Single changes to a minibinder against ribosome-binding factor A

The target is bacterial ribosome-binding factor A.

Target sequence: MKSINLQRTESLLMELIPQALSNLDDERINSLPITGVNCKNGKYDAIVYFDGSDFDKDEIKAIISLLNRANGRIKSDVLASTSWYKCPNFTFVNDTSLEKSKHIEDLFAQIKKTKSSEE

Starting binder sequence: QDKIEQLERLIRIVNDAPEELQQELDILLKRTGRRYARELERQAERQGRGGRRLRRQRRQVFQILREANRQRQIRLQVIRQRRRLRQARQ

In silico complex, binder last:
């Protein structure tokens, strides 16, 4: 169960973390899709899920290592975009849930077919 | 198949999509672009010196994704401001 304040924090982080990532120079992480944020332990710790579905385990480990090295910069960028006194500590986790994108993947497939038909 | 053109078309669709779909479409856009970039790198590795053009295309994919993310963040800031104004005194 989550309070409204935690839900608002999670929603804001879903917007601000990709913004912070885009400011990094490492292309392995600067466009990494963020699929969810969970502030289970309140505003001090956030689990940040990313889409690693096209990568093997070694690549996922490398991505997590890069994110952990960049954690301070990511937090600094997020904090600068808010009026918060303190930014949660981020823990990055590979999102293995495929159901979140099922409907949208069907739409994307239809878009690809429409382009082919127009030619 | 022109993957760059496909990606740019998808970006326009994401930008015009209903607000409730934009987050999930953005995830798919980034996934698609990163998949294209990975395939371009694999092809470039197979071609050795001939792979420089493919690596330029790969870099273009990442630049497109970064610009799309920048444009999305601008729109989200506008949406947040409008929500705050609507909720004032409600």
């Amino acid at each position: 169960m989550k309070s409204i304040n935690l839900q608002r924090t999670e929603s804001l982080l879903m917007e601000l973390i990709p913004q912070a990532l885009s400011n990094l120079d490492d292309e392995r992480i600067n466009s990494l899709p963020i699929t969810g944020v969970n502030c289970k332990n309140g505003k001090y710790d956030a689990i940040v899920y990313f889409d690693g579905s096209d990568f093997d385990k070694d690549e996922i480990k490398a991505i997590i290592s890069l994110l952990n090295r960049a954690n301070g910069r990511i937090k600094s960028d997020v904090l600068a975009s808010t009026s918060w006194y303190k930014c949660p500590n981020f823990t990055f986790v590979n999102d293995t849930s495929l159901e979140k994108s099922k409907h949208i993947e069907d739409l994307f497939a239809q878009i690809k077919k429409t382009k082919s038909s127009e030619e | 198949q022109d993957k760059i053109e496909q990606l740019e078309r998808l970006i326009r669709i994401v930008n015009d999509a209903p607000e409730e779909l934009q987050q999930e479409l953005d995830i798919l856009l980034k996934r698609t672009g990163r998949r294209y970039a990975r395939e371009l790198e694999r092809q470039a590795e197979r071609q050795g010196r001939g792979g420089r053009r493919l690596r330029r295309q790969r870099r273009q994919v990442f630049q497109i994704l970064r610009e799309a993310n920048r444009q999305r963040q601008i729109r989200l800031q506008v949406i947040r401001q409008r929500r705050r104004l609507r909720q004032a005194r409600q």

However plausible they look, the structures and binding effects described here are computed predictions, and none has been measured.

Trial 1. The change is phenylalanine in place of Ile27, in the binder's second helix, where the isoleucine rests against the target's Thr35. The variant ranks worse than the starting design, which remains the running best. No reliable bound arrangement emerges, so the new contacts are unknown. The aromatic ring may be too bulky for the space beside Thr35.

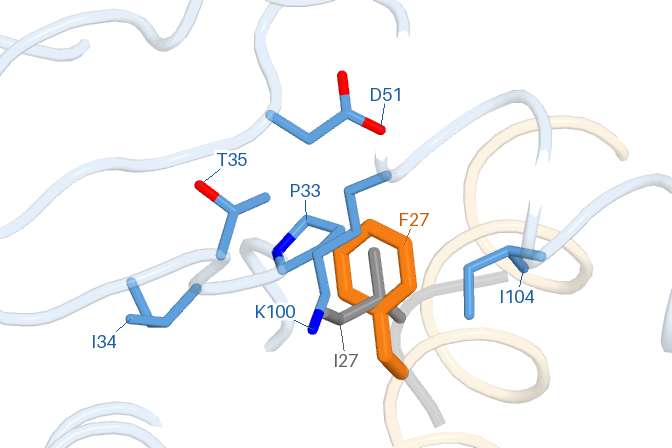
Phenylalanine (orange) in place of the binder's Ile27 (gray), with target residues in blue, including Pro33, Ile34 and Thr35. These views use one predicted model apiece and draw its polar contacts as dashes; the text goes by what most predictions agree on, which may be fewer bonds.

Trial 2. Glutamine goes in place of Leu54, a third-helix residue with no consistent target contact. The ranking is essentially unchanged, and the leucine stays. Glutamine does not engage the target either. Elsewhere, the binder's Ile27 picks up the target's Ile34, while the binder's Leu28 loses the target's Glu105. Position 54 probably tolerates either side chain because it lies outside the interface.

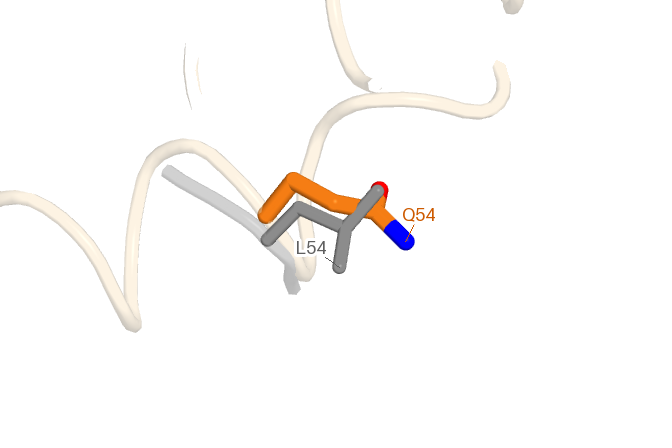
Glutamine in place of the binder's Leu54, with no target residue near enough to be drawn.

Trial 3. The binder takes arginine in place of Gln73, which lies in the third helix against the target's Gln19. The modelled interaction is about as strong as before, and the change is not kept. Arginine leans on the same Gln19. One long polar side chain seems able to stand in for another here, with no evident gain from the positive charge.

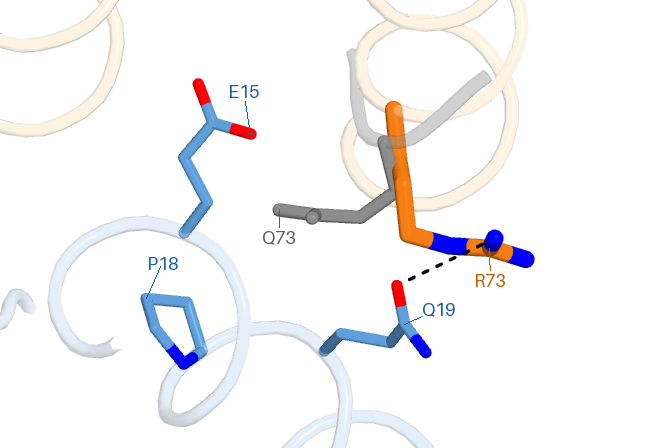
Arginine in place of the binder's Gln73, beside the target's Glu15, Pro18 and Gln19.

Trial 4. This trial puts lysine in place of Arg58, a third-helix residue that forms a salt bridge with the target's Glu27. The predicted effect is roughly neutral, so the starting design stands. Lysine only grazes Glu27. Either the salt bridge contributes little, or a positive charge near the glutamate is enough without close pairing.

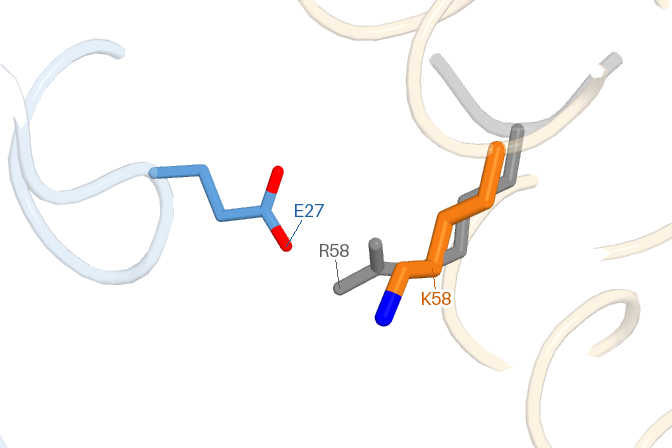
Lysine in place of the binder's Arg58, with the target's Glu27.

Trial 5. The change is lysine in place of Arg34, in the second helix. The arginine hydrogen-bonds to the target's Ser31 and to the backbone of its Glu27 and Arg28, and lies along Leu32 and Pro33 in the same loop. The variant ranks far worse and is dropped. It cannot be placed on the target with confidence. Since lysine keeps the charge, the likely loss is arginine's flat guanidinium group, which can donate hydrogen bonds over a wider span than lysine's amine.

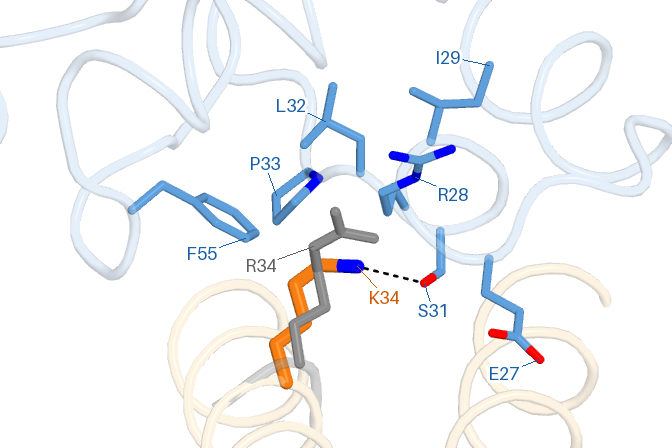
Lysine in place of the binder's Arg34, among target residues including Glu27, Arg28, Ser31, Leu32 and Pro33.

Trial 6. Glutamate goes in place of Leu21, early in the second helix, where the leucine has no lasting contact with the target. The change is predicted to strengthen binding, and this variant becomes the running best. Glutamate makes no lasting contact either, so the contacts do not explain the gain. An indirect effect is possible, since a negative charge often stabilizes the beginning of a helix.

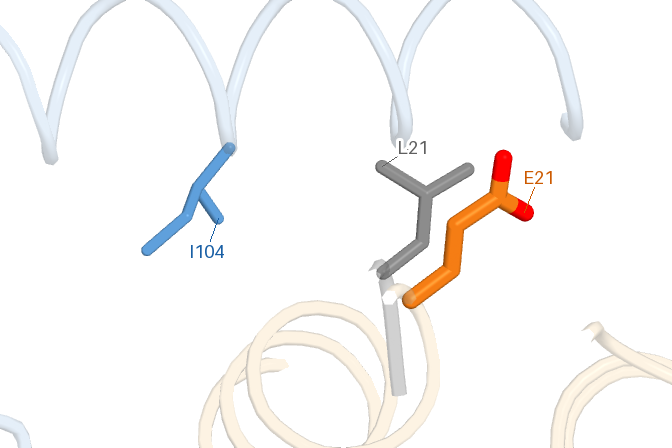
Glutamate in place of the binder's Leu21, with the target's Ile104.

Trial 7. With Glu21 carried forward, the binder takes phenylalanine in place of Leu10, a first-helix residue that only brushes the target's Ile111 in the running best. The modelled interaction gets weaker, and leucine is retained. The ring meets the target's Phe108, while the binder's Arg31 loses a hydrogen bond to the target's Ser53. Making room for the larger side chain may shift the binder enough to outweigh the new aromatic contact.

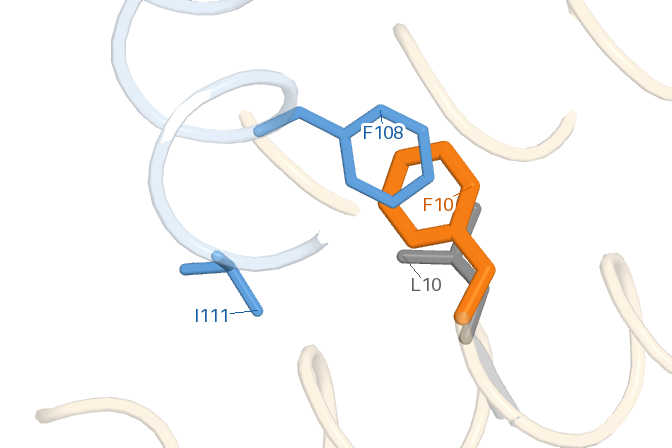
Phenylalanine in place of the binder's Leu10, near the target's Phe108 and Ile111.

Trial 8. Lysine in place of Arg34 is now tried alongside Glu21. The arginine has the same hydrogen bonds as in trial 5 and lies against the target's Leu32, Pro33 and Phe55. The predicted effect is again strongly negative, and Arg34 stays. No dependable complex is obtained. The same result in both backgrounds supports the inference that this target loop needs arginine's shape and hydrogen bonding, which charge alone cannot replace.

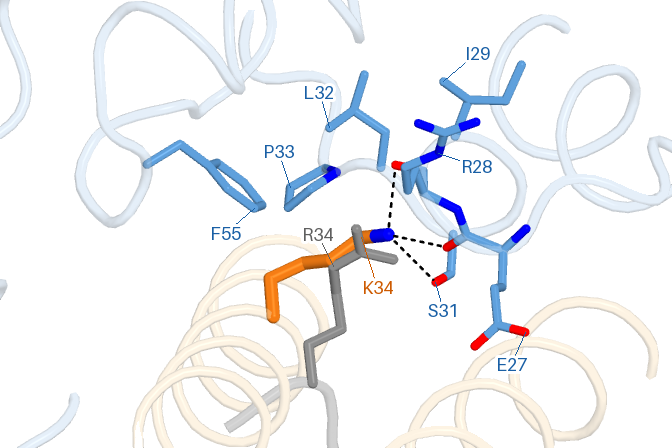
Lysine in place of the binder's Arg34, with target residues including Glu27, Arg28, Ser31, Pro33 and Phe55.

Trial 9. The change is leucine in place of Ile27, the second-helix residue that touches the target's Thr35. It is predicted to weaken binding greatly and is discarded. The binder's position on the target becomes uncertain. Leucine matches isoleucine in size, so bulk alone cannot account for both this result and trial 1. Leucine and phenylalanine both lack isoleucine's branch next to the backbone, which may be what fits this surface.

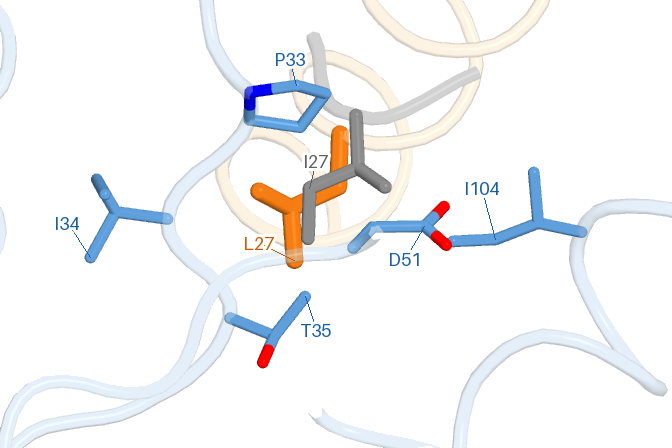
Leucine in place of the binder's Ile27, beside the target's Pro33, Ile34, Thr35, Asp51 and Ile104.

Trial 10. Valine goes in place of Gln73, the third-helix neighbour of the target's Gln19. The design ranks worse than the running best and is set aside. Valine still touches Gln19, but the hydrogen bond from the binder's Arg31 to the target's Ser53 disappears. Valine's side chain cannot form hydrogen bonds, which probably makes it a poorer match for these polar surroundings than glutamine or arginine.

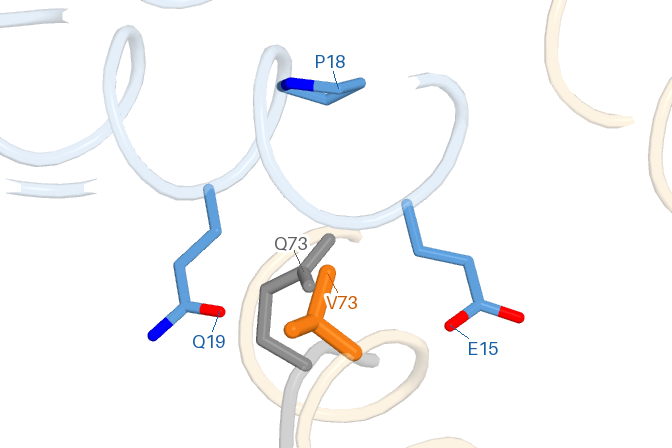
Valine in place of the binder's Gln73, with the target's Glu15, Pro18 and Gln19.

Trial 11. The binder takes glutamine in place of Asp2, which sits in the loop at the start of the chain and makes only glancing contact with the target's Lys115. Predicted binding hardly moves, and Asp2 remains. Glutamine has no regular partner on the target. The original contact was probably too marginal to matter, despite the opposite charges.

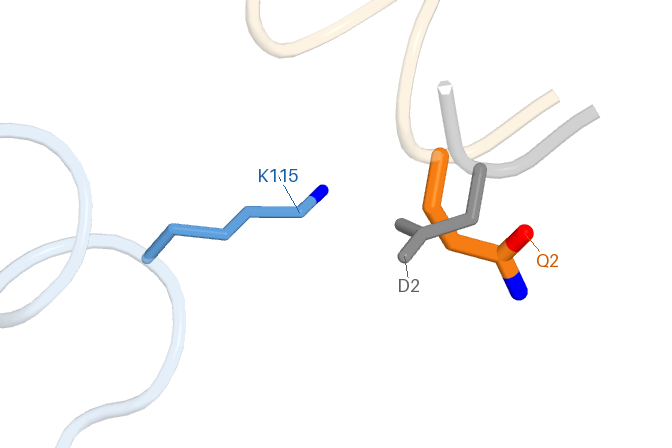
Glutamine in place of the binder's Asp2, near the target's Lys115.

Trial 12. This trial puts methionine in place of Gln73, again in the third helix next to the target's Gln19. The predicted effect is negative, leaving the running best as it is. As with valine, contact with Gln19 persists and the binder's Arg31 loses its hydrogen bond to the target's Ser53. Methionine is flexible, close to glutamine in length and well suited to helices, so the likelier fault shared with valine is a lack of polarity.

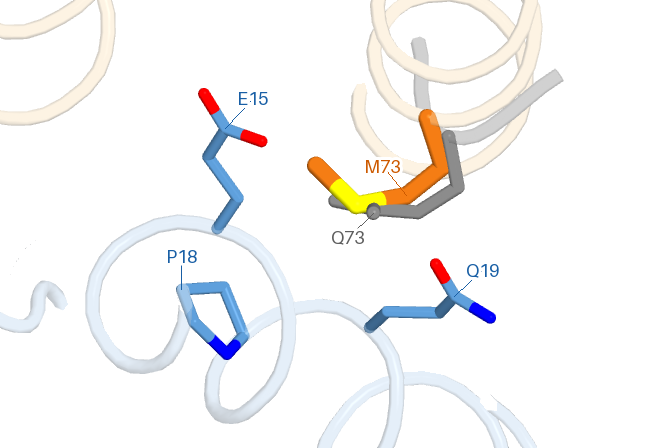
Methionine in place of the binder's Gln73, near the target's Glu15, Pro18 and Gln19.

Trial 13. The change is proline in place of Arg38, which reaches from the second helix to form a salt bridge with the target's Glu59. The modelled interaction gets much weaker, and the change is rejected. There is no trustworthy bound structure to inspect. Proline removes the charge and also interrupts a helix's backbone hydrogen bonding, and either could be responsible.

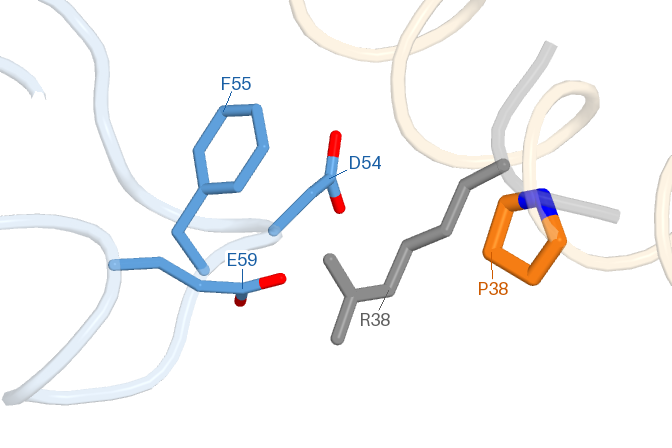
Proline in place of the binder's Arg38, laid onto the earlier design's pose, with the target's Asp54, Phe55 and Glu59.

Trial 14. Glutamate goes in place of Arg38, the same partner of the target's Glu59. This variant ranks far worse, so the arginine stays. Its placement on the target is also unresolved. Glutamate is comfortable in a helix, which points to charge as the problem: it gives up the salt bridge and would probably be repelled by the target's Asp54 and Glu59.

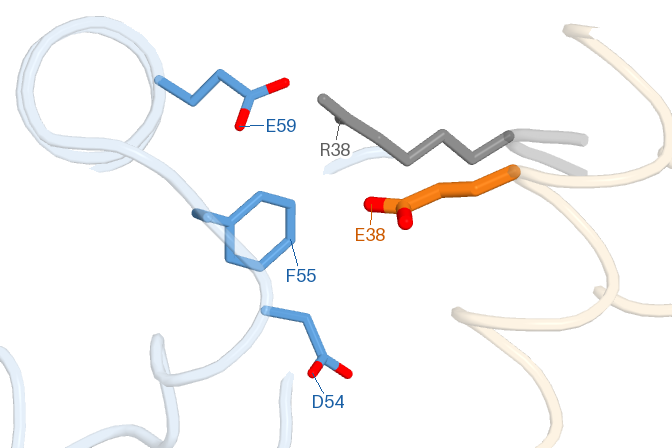
Glutamate in place of the binder's Arg38, beside the target's Asp54, Phe55 and Glu59.

Trial 15. The binder takes isoleucine in place of Arg31, in the second helix. On the target, the arginine lies against Asp51 and Ile104, forms a salt bridge with Asp51 and hydrogen-bonds to Ser53. The change is predicted to strengthen binding greatly, and Ile31 joins Glu21 in the running best. Isoleucine settles against the target's Pro33 and Asp51. The binder's Leu28 gains contact with the target's His103, while the binder's Arg35 loses its salt bridge to the target's Asp54. A compact nonpolar side chain probably suits this partly hydrophobic patch, where arginine's polar bonds may not repay the cost of taking its charge out of water. The gain also cautions against blaming trials 7, 10 and 12 solely on the lost bond to Ser53.

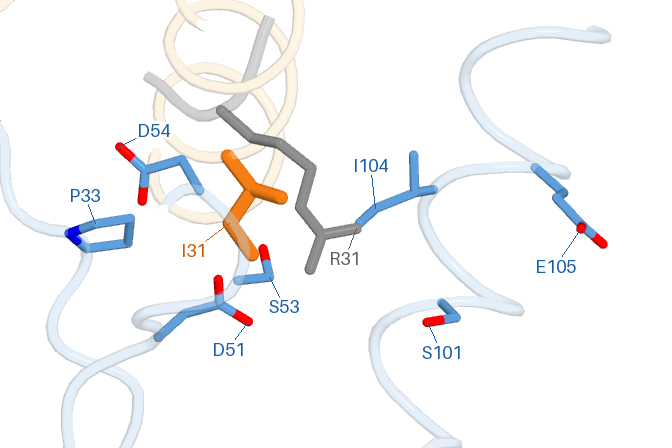
Isoleucine in place of the binder's Arg31, among target residues including Pro33, Asp51, Ser53 and Ile104.

Trial 16. The change is threonine in place of Arg9, a first-helix residue lying against the target's Lys115. The variant ranks about level with the running best and is not adopted. Threonine has no persistent target contact, and the binder's Arg66 loses a hydrogen bond to the backbone of the target's Leu24. Neither loss seems costly, which is understandable at position 9, where the contact brought like charges together.

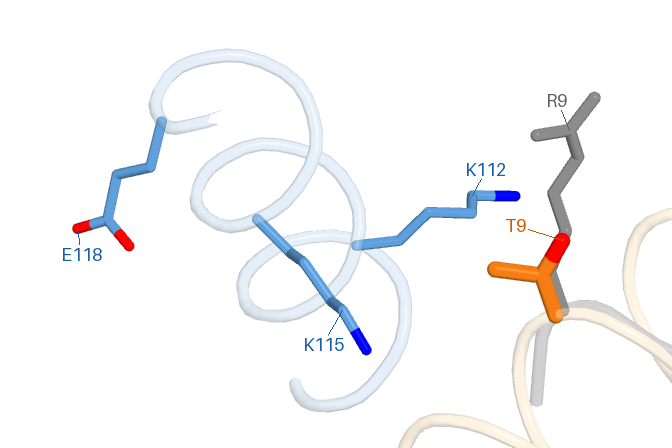
Threonine in place of the binder's Arg9, with the target's Lys112, Lys115 and Glu118.

Trial 17. Proline goes in place of Phe62, whose ring extends from the third helix onto the target's Glu27. The predicted effect is large and negative, and phenylalanine is kept. The variant finds no convincing position on the target. Proline probably distorts the long helix, but this trial cannot separate that from the loss of the ring.

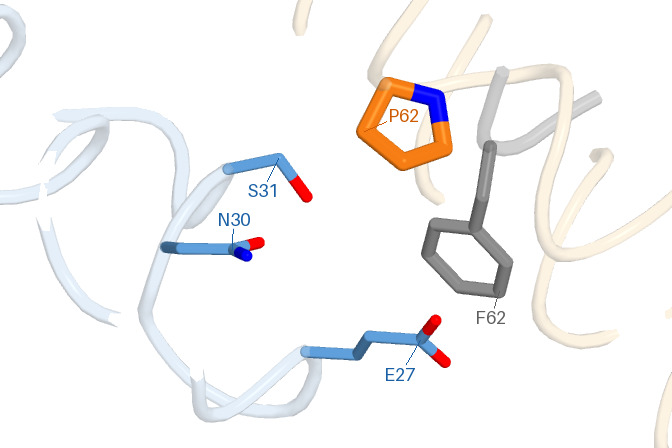
Proline in place of the binder's Phe62, near the target's Glu27, Asn30 and Ser31.

Trial 18. The binder takes asparagine in place of Gln73, which still rests on the target's Gln19 from the third helix. The modelled interaction gets stronger, making this the running best. Asparagine keeps the Gln19 contact and adds a hydrogen bond to the target's Ser22. The binder's Asn69 trades its own hydrogen bond to Ser22 for a packing contact and bonds to the target backbone at Asn30. The binder's Arg72 gains a hydrogen bond to the target backbone at Met14, while its Arg66 loses both the backbone bond at Leu24 and a salt bridge with the target's Asp25. The shorter amide seems to keep the polarity this site prefers while lining up better with Ser22, though the rearranged neighbours may contribute.

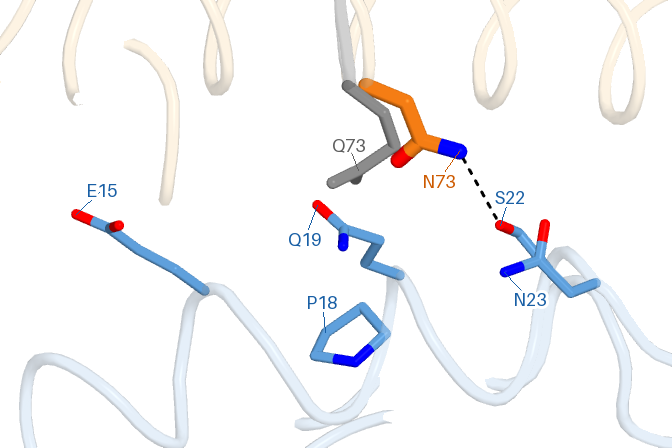
Asparagine in place of the binder's Gln73, with the target's Glu15, Pro18, Gln19, Ser22 and Asn23.

The best design overall carries glutamate in place of Leu21, isoleucine in place of Arg31 and asparagine in place of Gln73. It ranks far better than the start, and its interface is predicted with confidence.

Final binder sequence: QDKIEQLERLIRIVNDAPEEEQQELDILLKITGRRYARELERQAERQGRGGRRLRRQRRQVFQILREANRQRNIRLQVIRQRRRLRQARQ

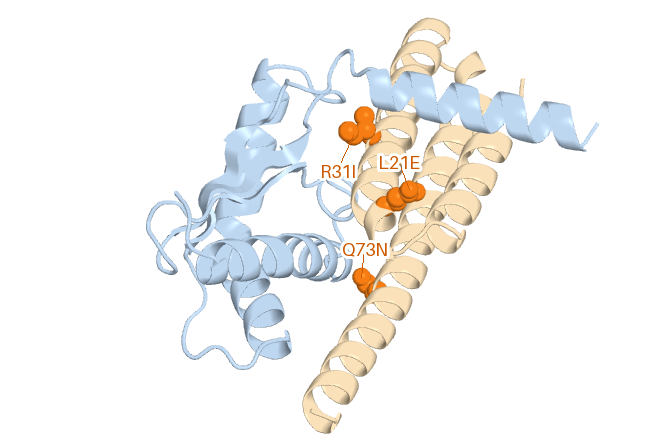
The whole final complex, with the target in pale blue, the binder in pale orange and the side chains that differ from the start as orange spheres.

Against this target, the predictions favor a second helix that combines closely fitted nonpolar side chains with well-placed arginines. Isoleucine is preferred at binder position 27, against the target's Ile34 and Thr35, and at position 31, where the final model surrounds it with the target's Pro33, Asp51, Leu98 and Ile104. Position 34 calls for arginine, which hydrogen-bonds to the target loop at Glu27, Arg28 and Ser31. So does position 38, which in the final model forms salt bridges with the target's Asp56 and Glu59.

On the third helix, the predictions favor a polar residue at position 73, and asparagine is the best of those tried beside the target's Gln19 and Ser22. The binder's Phe62 covers the target's Glu27, and its Arg80 and Arg83 pair with the target's Glu15, although those arginines are untested. On the first helix, leucine is preferred to phenylalanine at position 10, facing the target's Leu107 and Ile111. Glutamate at binder position 21 helps without a consistent target contact, while positions 2, 9, 54 and 58 tolerate the changes tried.

The predictions argue against proline at helical positions 38 and 62, a negative charge at 38 and nonpolar side chains at 73. They also warn against assuming that similar residues are interchangeable: lysine in place of Arg34 and leucine in place of Ile27 look mild, yet each is predicted to weaken binding greatly.